A binder at this site had to cover hydrophobic side chains spread over helices, strands and loops while also accommodating the charged groups and exposed backbone among them. The target was a protein, or possibly one domain of a protein, encoded on chromosome L of Candida glabrata (Nakaseomyces) strain CBS138, and the binder was a nanobody. All structures and binding outcomes were computed by a predictive model, not measured.

Target sequence: MEYKDLLRVSDFIGSTLFIEIDDDRSLQGILVAVDCQMNLLLDHVHEHTKSIGSRTLGLVSVPQYTIKNIKISQAKFNALVDFKKELQRNIV

Starting nanobody, numbered sequentially rather than by an antibody scheme: QVQLVEYGGGSVQAGGYLRLSCVASGSNFVILSSGWYRQAPGKERELVASIILISLRNYADSVKGRFTISRDNAKNTVYLQMNSLKPEDTAVYYCAALGGRDSDSAYWGQGTQVTVSS

Predicted complex (target, then binder):
Amino acid sequence: MEYKDLLRVSDFIGSTLFIEIDDDRSLQGILVAVDCQMNLLLDHVHEHTKSIGSRTLGLVSVPQYTIKNIKISQAKFNALVDFKKELQRNIV
Amino acid sequence: QVQLVEYGGGSVQAGGYLRLSCVASGSNFVILSSGWYRQAPGKERELVASIILISLRNYADSVKGRFTISRDNAKNTVYLQMNSLKPEDTAVYYCAALGGRDSDSAYWGQGTQVTVSS
């Protein structure tokens, strides 16, 4: 039984993620690294605060304990799964 | 050595609910990616739900809105809450998990049967 569509954490490097910090604040950025405690390093980060608006941040370290939710577009997720399936098929 | 054990399978009538658990045991194993697969007789195995990066969740279209995947890191356990069950959900459900090493194969449980009668 093979796992062709279960992604690893490393498969998401380079992907745009949407991160909810609390009820009012969210971040959008490109995942560039993850440590073994699941703390995230994002680049090209934009922060949105419902009551204030958006601002641009650069490189941001996001501690795991601050994260309420993480999302990715379905299209991007499906593309990552399809790429991994093709890579595994061609290696065999 | 890591072992995954599924719990919570069984028989239920359509419209009912079940909650599956996948418990990982083994020295120093940290689940970084995990998911639930199912295989019905005569069909290929399909990914039902996955959870990666703390709370990044994905679901098969056929279960969206009905199934919820979650995890409890303190117990090294992944859950699948299955609501509004339909006969087409009948299958053997398997837990899969990946650790931190890209070279490792996924760990699999032995499976738990879910049967939904009309």

Initially, binder CDR2 residues I52 to L56 lay across target V9, F12, M38 and I70, while CDR1, CDR3 and the framework met the target's N-terminal segment. Each mutant was made from, and compared with, the best design so far, termed the reference.

S34→T + D104→F left predicted binding about the same. Binder D104 had hydrogen-bonded to target R8 through its backbone, whereas F104 only grazed target K68, and T34 made no persistent contact. The nanobody adopted a different pose, obscuring each mutation's effect. The starting design remained the reference.

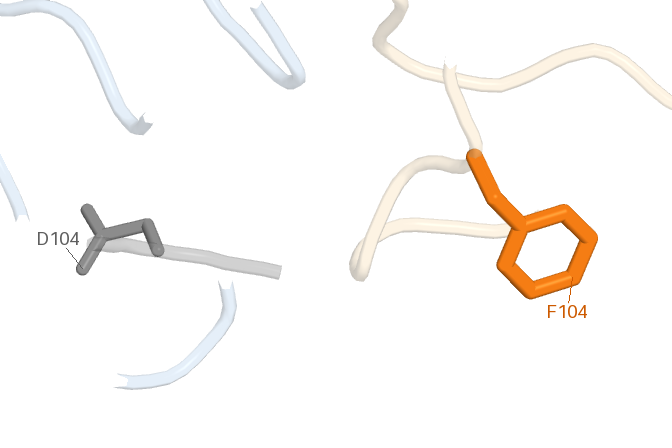
D104→F, with the earlier binder superposed on the new pose (old side chain gray, new orange; target residues, blue in close-ups, are too distant to appear here). Dashes in these pictures mark polar contacts in a single prediction; the description keeps to bonds found in a majority of the models.

N58→L weakened predicted binding. Binder N58 had rested against target F77, but the mutant could not be placed reliably. Leucine might ordinarily suit an aromatic neighbour, so the contacts did not explain the loss.

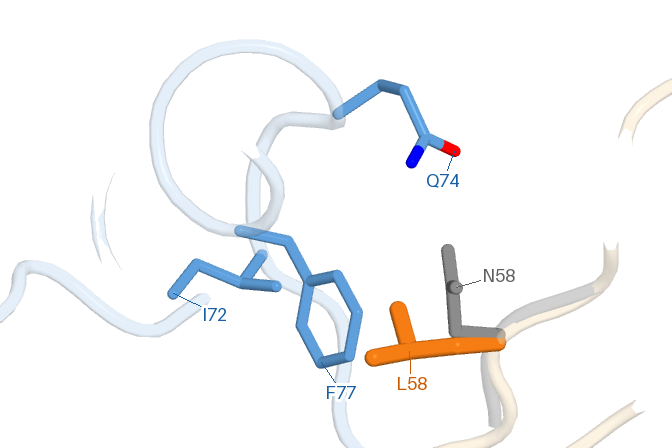
N58→L, superposed on the earlier pose, beside target I72, Q74 and F77.

L32→E came out ahead in the prediction. Binder E32 retained leucine's packing against target V9 and M38, and added a salt bridge to R8 and a hydrogen bond to the V9 backbone. Glutamate probably suited this boundary because its methylenes could cover nonpolar surface while its carboxylate reached polar partners. This mutant became the reference.

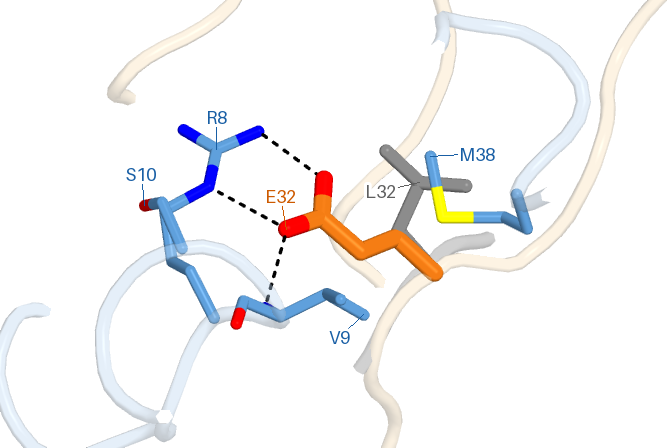
L32→E with target R8, V9, S10 and M38.

L98→K made the nanobody less likely to bind, by the model. Lysine preserved the packing against target L6 and R8 and hydrogen-bonded to the L6 backbone, but brought its positive charge near target K84. Repulsion may have outweighed the new bond.

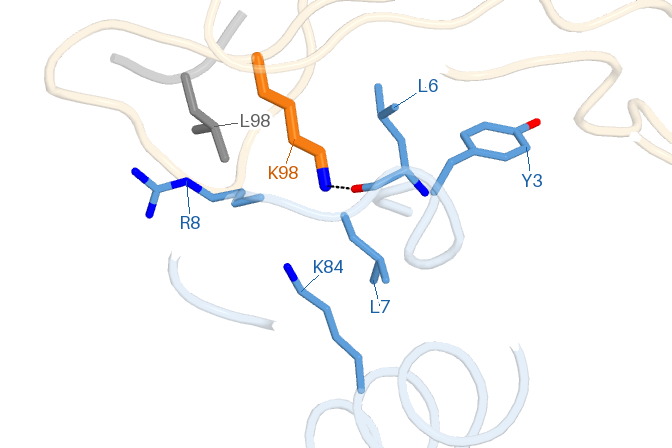
L98→K among target L6, R8 and K84.

S103→K + S105→D made no appreciable difference to the prediction and was not retained. Binder position 103 lost its backbone hydrogen bond to target R8, position 105 stayed peripheral, and binder V30 gained contact with target Q37.

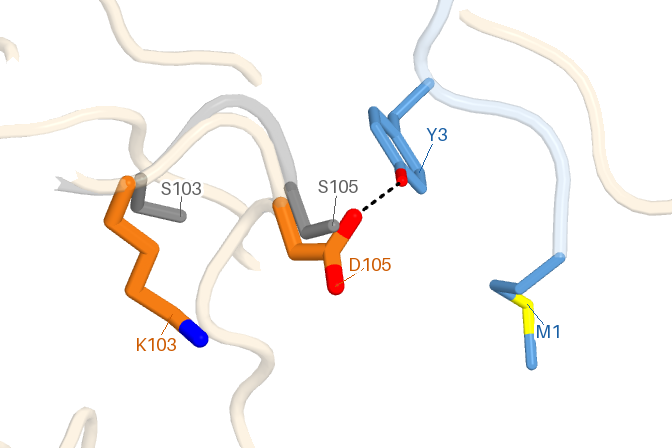
S103→K + S105→D near target M1 and Y3.

With L98→F + R101→L, predicted binding was weaker. Binder F98 reached target Y3 as well as L6 and R8, while position 101 lost a faint contact with target C36. Elsewhere, binder Y37 and L56 stopped packing against target D5 and F77, respectively. Either the larger ring or the removal of arginine could have been responsible.

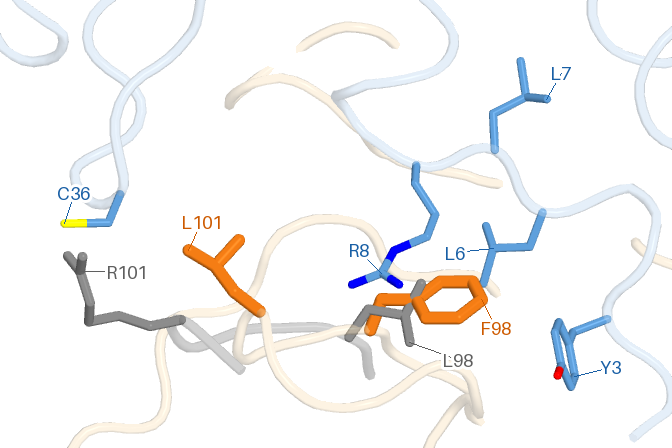
L98→F + R101→L with target Y3, L6, R8 and C36.

V30→Y + S33→W fell far behind in the prediction, yielding no dependable binding arrangement. Binder V30 had only brushed target M38, but S33 had hydrogen-bonded to the backbone of target L7. Tryptophan may have been too bulky for that close approach, although its effect was not isolated.

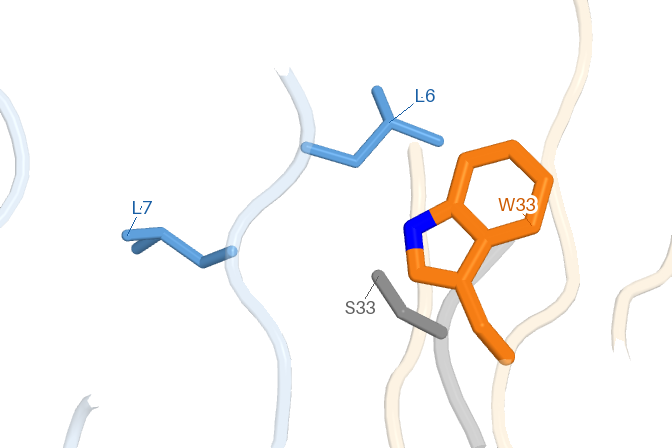
S33→W beside target L6 and L7.

R57→W + A106→I came out behind in the prediction. Binder position 57 still only skimmed target F77, and I106 added target L6 to the existing Y3 contact. Packing against target D5, I67 and F77 was lost elsewhere, suggesting that the added bulk disturbed the wider fit.

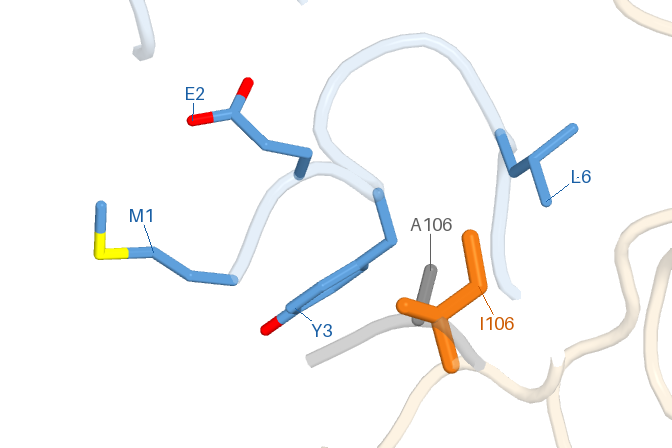
A106→I near target M1, E2, Y3 and L6.

For R57→F + L98→S, predicted binding was much weaker, and the pose was uncertain. Serine probably could not replace leucine's nonpolar contact with target L6 and R8, but the change at binder position 57 may also have contributed.

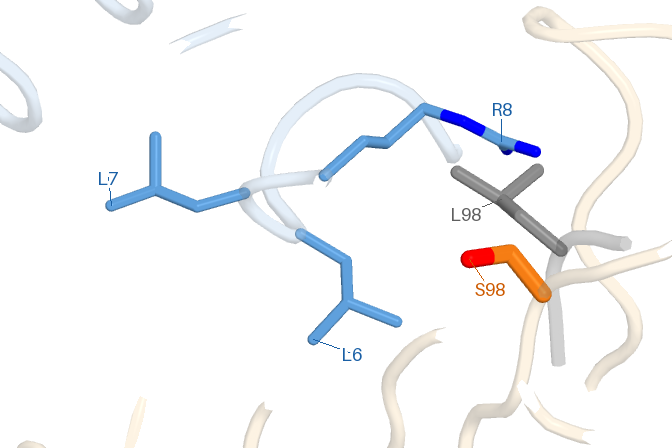
L98→S with target L6, L7 and R8.

The R57→N + A96→M mutant was far less likely to bind, by the model. Binder N57 remained marginal, and M96 reached target Y3 where alanine had scarcely met L6. Binder Y37 lost both its hydrogen bond and its packing with target D5, perhaps because the longer side chain at position 96 displaced the target's N-terminal segment.

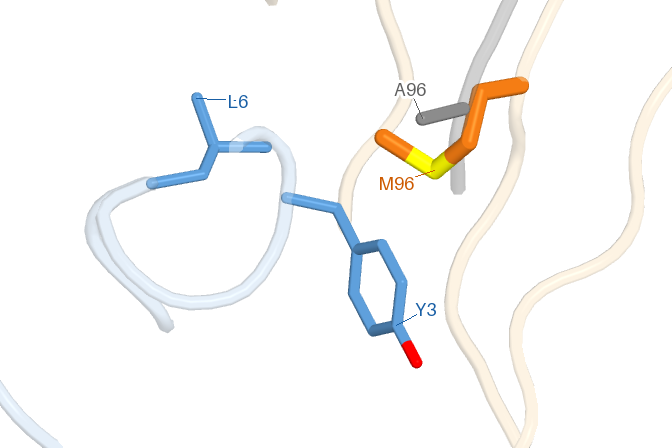
A96→M beside target Y3 and L6.

R57→W + A96→Y greatly weakened predicted binding, and the model settled on no reliable complex. The original residues had only light contact with target F77 and L6, respectively. Crowding at binder position 96 was again plausible, although every mutant that replaced R57 had also fared worse.

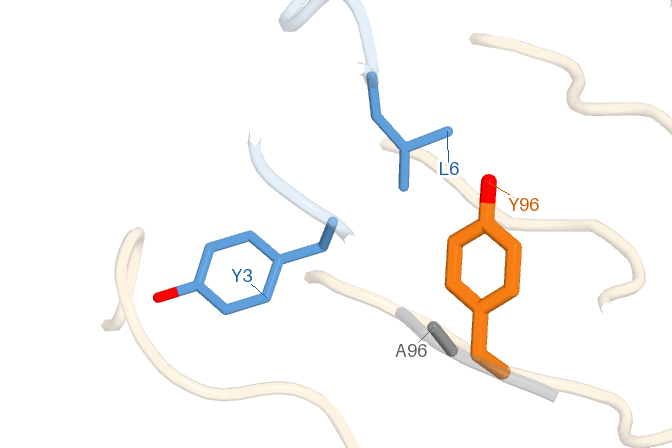
A96→Y beside target Y3 and L6.

S55→M put the design far behind in the prediction. Serine had hydrogen-bonded to target N69 and the I70 backbone, and methionine exchanged these bonds for packing against I67 and I70. This single mutation suggested that the target's strand edge needed a small polar partner more than additional hydrophobic cover.

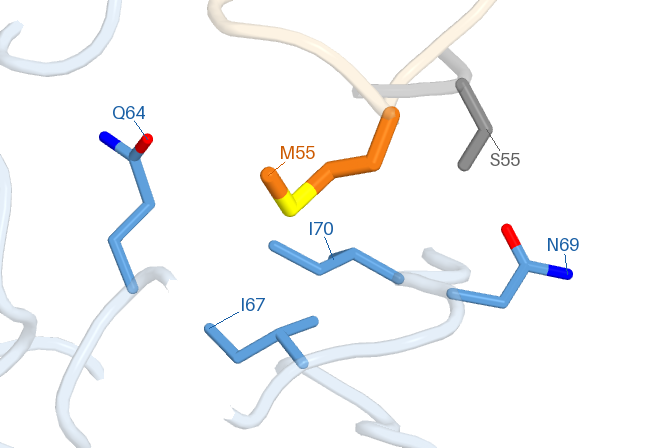
S55→M with target Q64, I67, N69 and I70.

S105→Y + A106→W gave much weaker predicted binding. Binder Y105 found no lasting partner, and W106 lay against target L6 where alanine had met Y3. Binder L98 lost its own packing with target L6, so the indole may have competed for surface that was already covered.

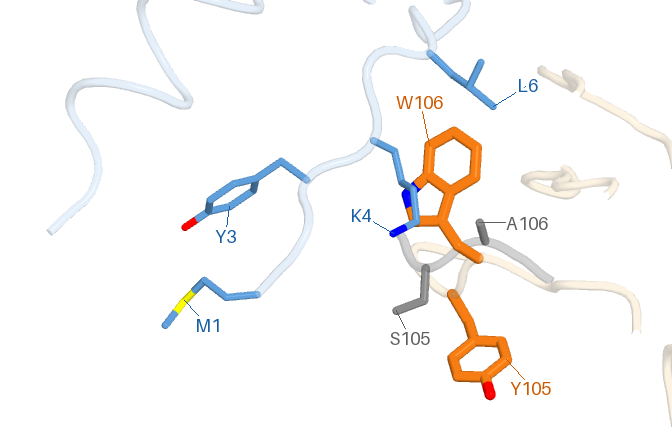
S105→Y + A106→W near target M1, Y3, K4 and L6.

With S33→L + S55→Y, the model rated binding far less likely and gave no trustworthy pose. Both serines had hydrogen-bonded to the target backbone, at L7 and I70 respectively. The result was consistent with the earlier losses on enlarging these residues, without separating their contributions.

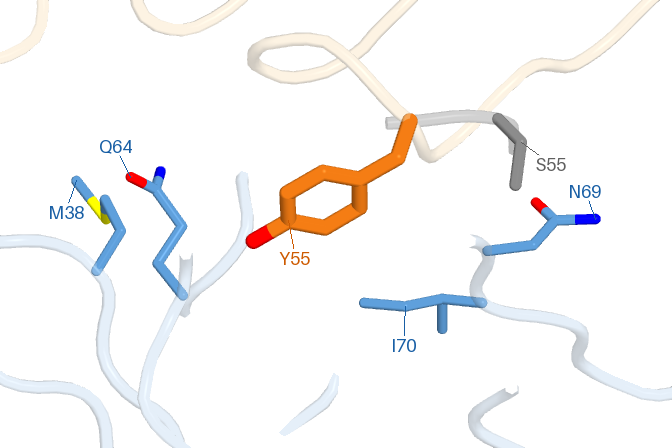
S55→Y with target M38, Q64, N69 and I70.

S50→E + A96→P came out far behind in the prediction, with its placement unresolved. Both original residues had lain at the fringe of target L6, so lost contacts explained little. A buried charge or a proline-distorted binder strand was a possible cause.

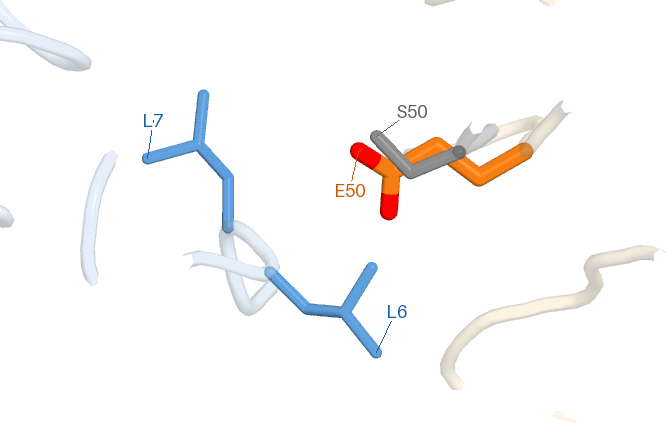
S50→E beside target L6 and L7.

L98→V + S103→G was roughly level with the reference in the prediction and was not adopted. Binder V98 kept contact with target R8 and traded L6 for Y3. G103 preserved the hydrogen bond to target R8, which came from the binder backbone and required no side chain.

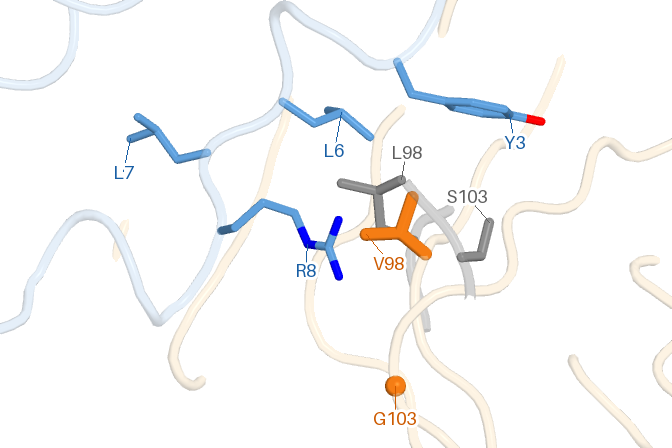
L98→V + S103→G with target Y3, L6, L7 and R8.

I52→M + I54→F strengthened predicted binding. Binder M52 kept target L7 and F12 and exchanged R8 and V9 for L6 and F77. F54 covered target V9, M38 and Q64, where isoleucine had met I67. The pose shifted, bringing binder L53 against target L17 and L31, while binder E32 gave up some packing and binder Y37 its hydrogen bond to target D5. A flexible chain and an aromatic ring together may have seated CDR2 better on the hydrophobic surface, though neither could be credited alone. Both joined E32 in the new reference.

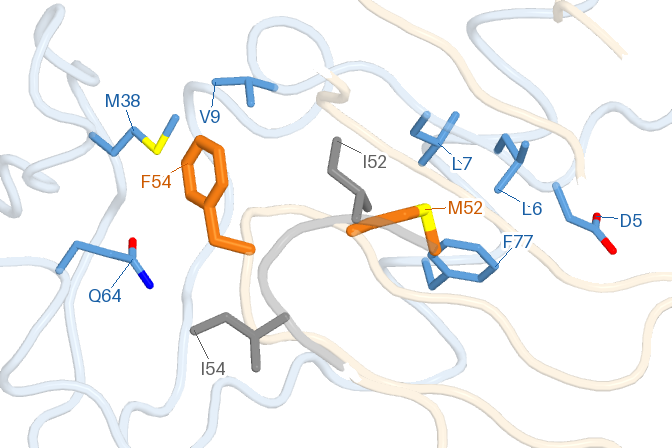
I52→M + I54→F among target L6, L7, V9, M38, Q64 and F77.

L53→N made binding much less likely, by the model. Leucine had nestled among target V9, F12, L17, L31 and I70, whereas asparagine hardly reached V9 and M38. Because the two side chains are similar in size, the loss probably reflected the cost of placing an amide in a nonpolar pocket.

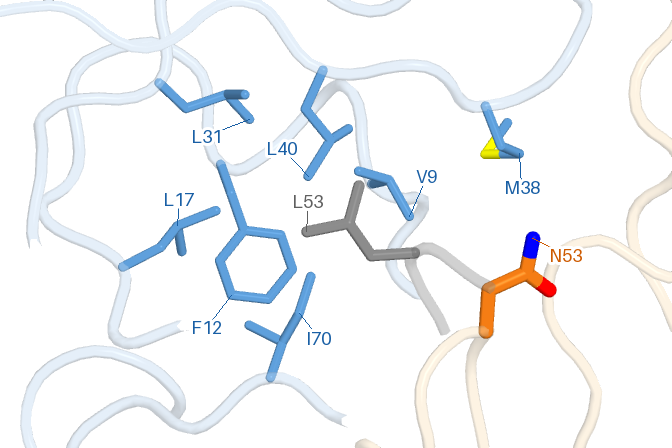
L53→N among target V9, F12, L17, L31, M38 and I70.

After L56→V + R101→K, predicted binding was far weaker. Binder V56 retained target I70 but no longer reached F12 or I72, and the backbone-to-backbone hydrogen bond between binder S55 and target I70 gave way to a side-chain bond. Neither residue at binder position 101 engaged the target steadily, making the shorter valine the likelier, though unproven, cause.

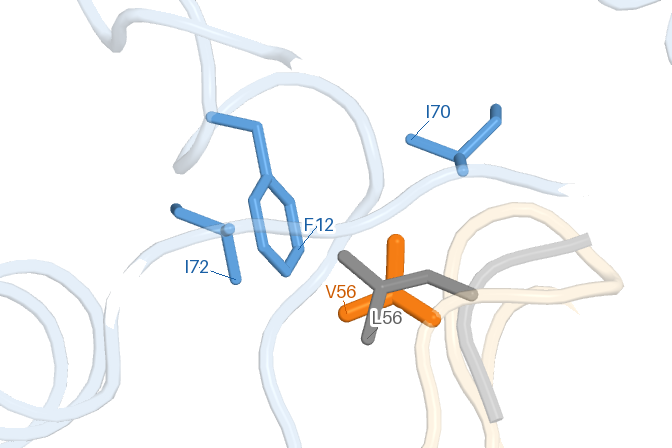
L56→V with target F12, I70 and I72.

The best design overall carried L32→E + I52→M + I54→F. Its predicted binding was much stronger than that of the starting nanobody, and its interface was modelled with moderate confidence.

Final sequence: QVQLVEYGGGSVQAGGYLRLSCVASGSNFVIESSGWYRQAPGKERELVASIMLFSLRNYADSVKGRFTISRDNAKNTVYLQMNSLKPEDTAVYYCAALGGRDSDSAYWGQGTQVTVSS

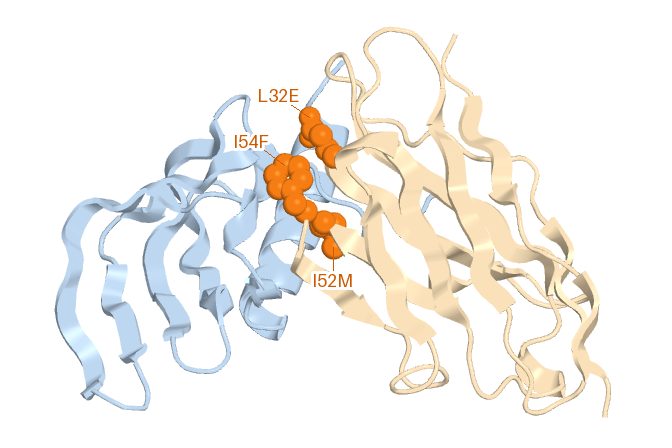
The final complex, with the target pale blue, the binder pale orange and side chains differing from the start as orange spheres.

Overall, the predictions favored a hydrophobic CDR2 flanked by well-placed polar groups. Binder L53 filled the pocket around target V9, F12, L17, L31 and I70, with M52, F54 and L56 extending the nonpolar cover. Small hydrogen-bonding residues suited binder positions 33 and 55, beside the target backbone at L7 and I70, and glutamate at binder position 32 complemented target R8. Along the target's N-terminal segment, binder position 98 was best served by an aliphatic residue such as leucine or valine, while the aromatic binder residues Y37 and W108 lay against target Y3.

The predictions disfavored a polar residue at binder position 53, bulk at 55, leucine at 58 and lysine at 98. Less certainly, because the mutations came in pairs, they also argued against shortening binder L56, enlarging S33, A96 or A106, and replacing R57, which in the final complex hydrogen-bonded to target N69.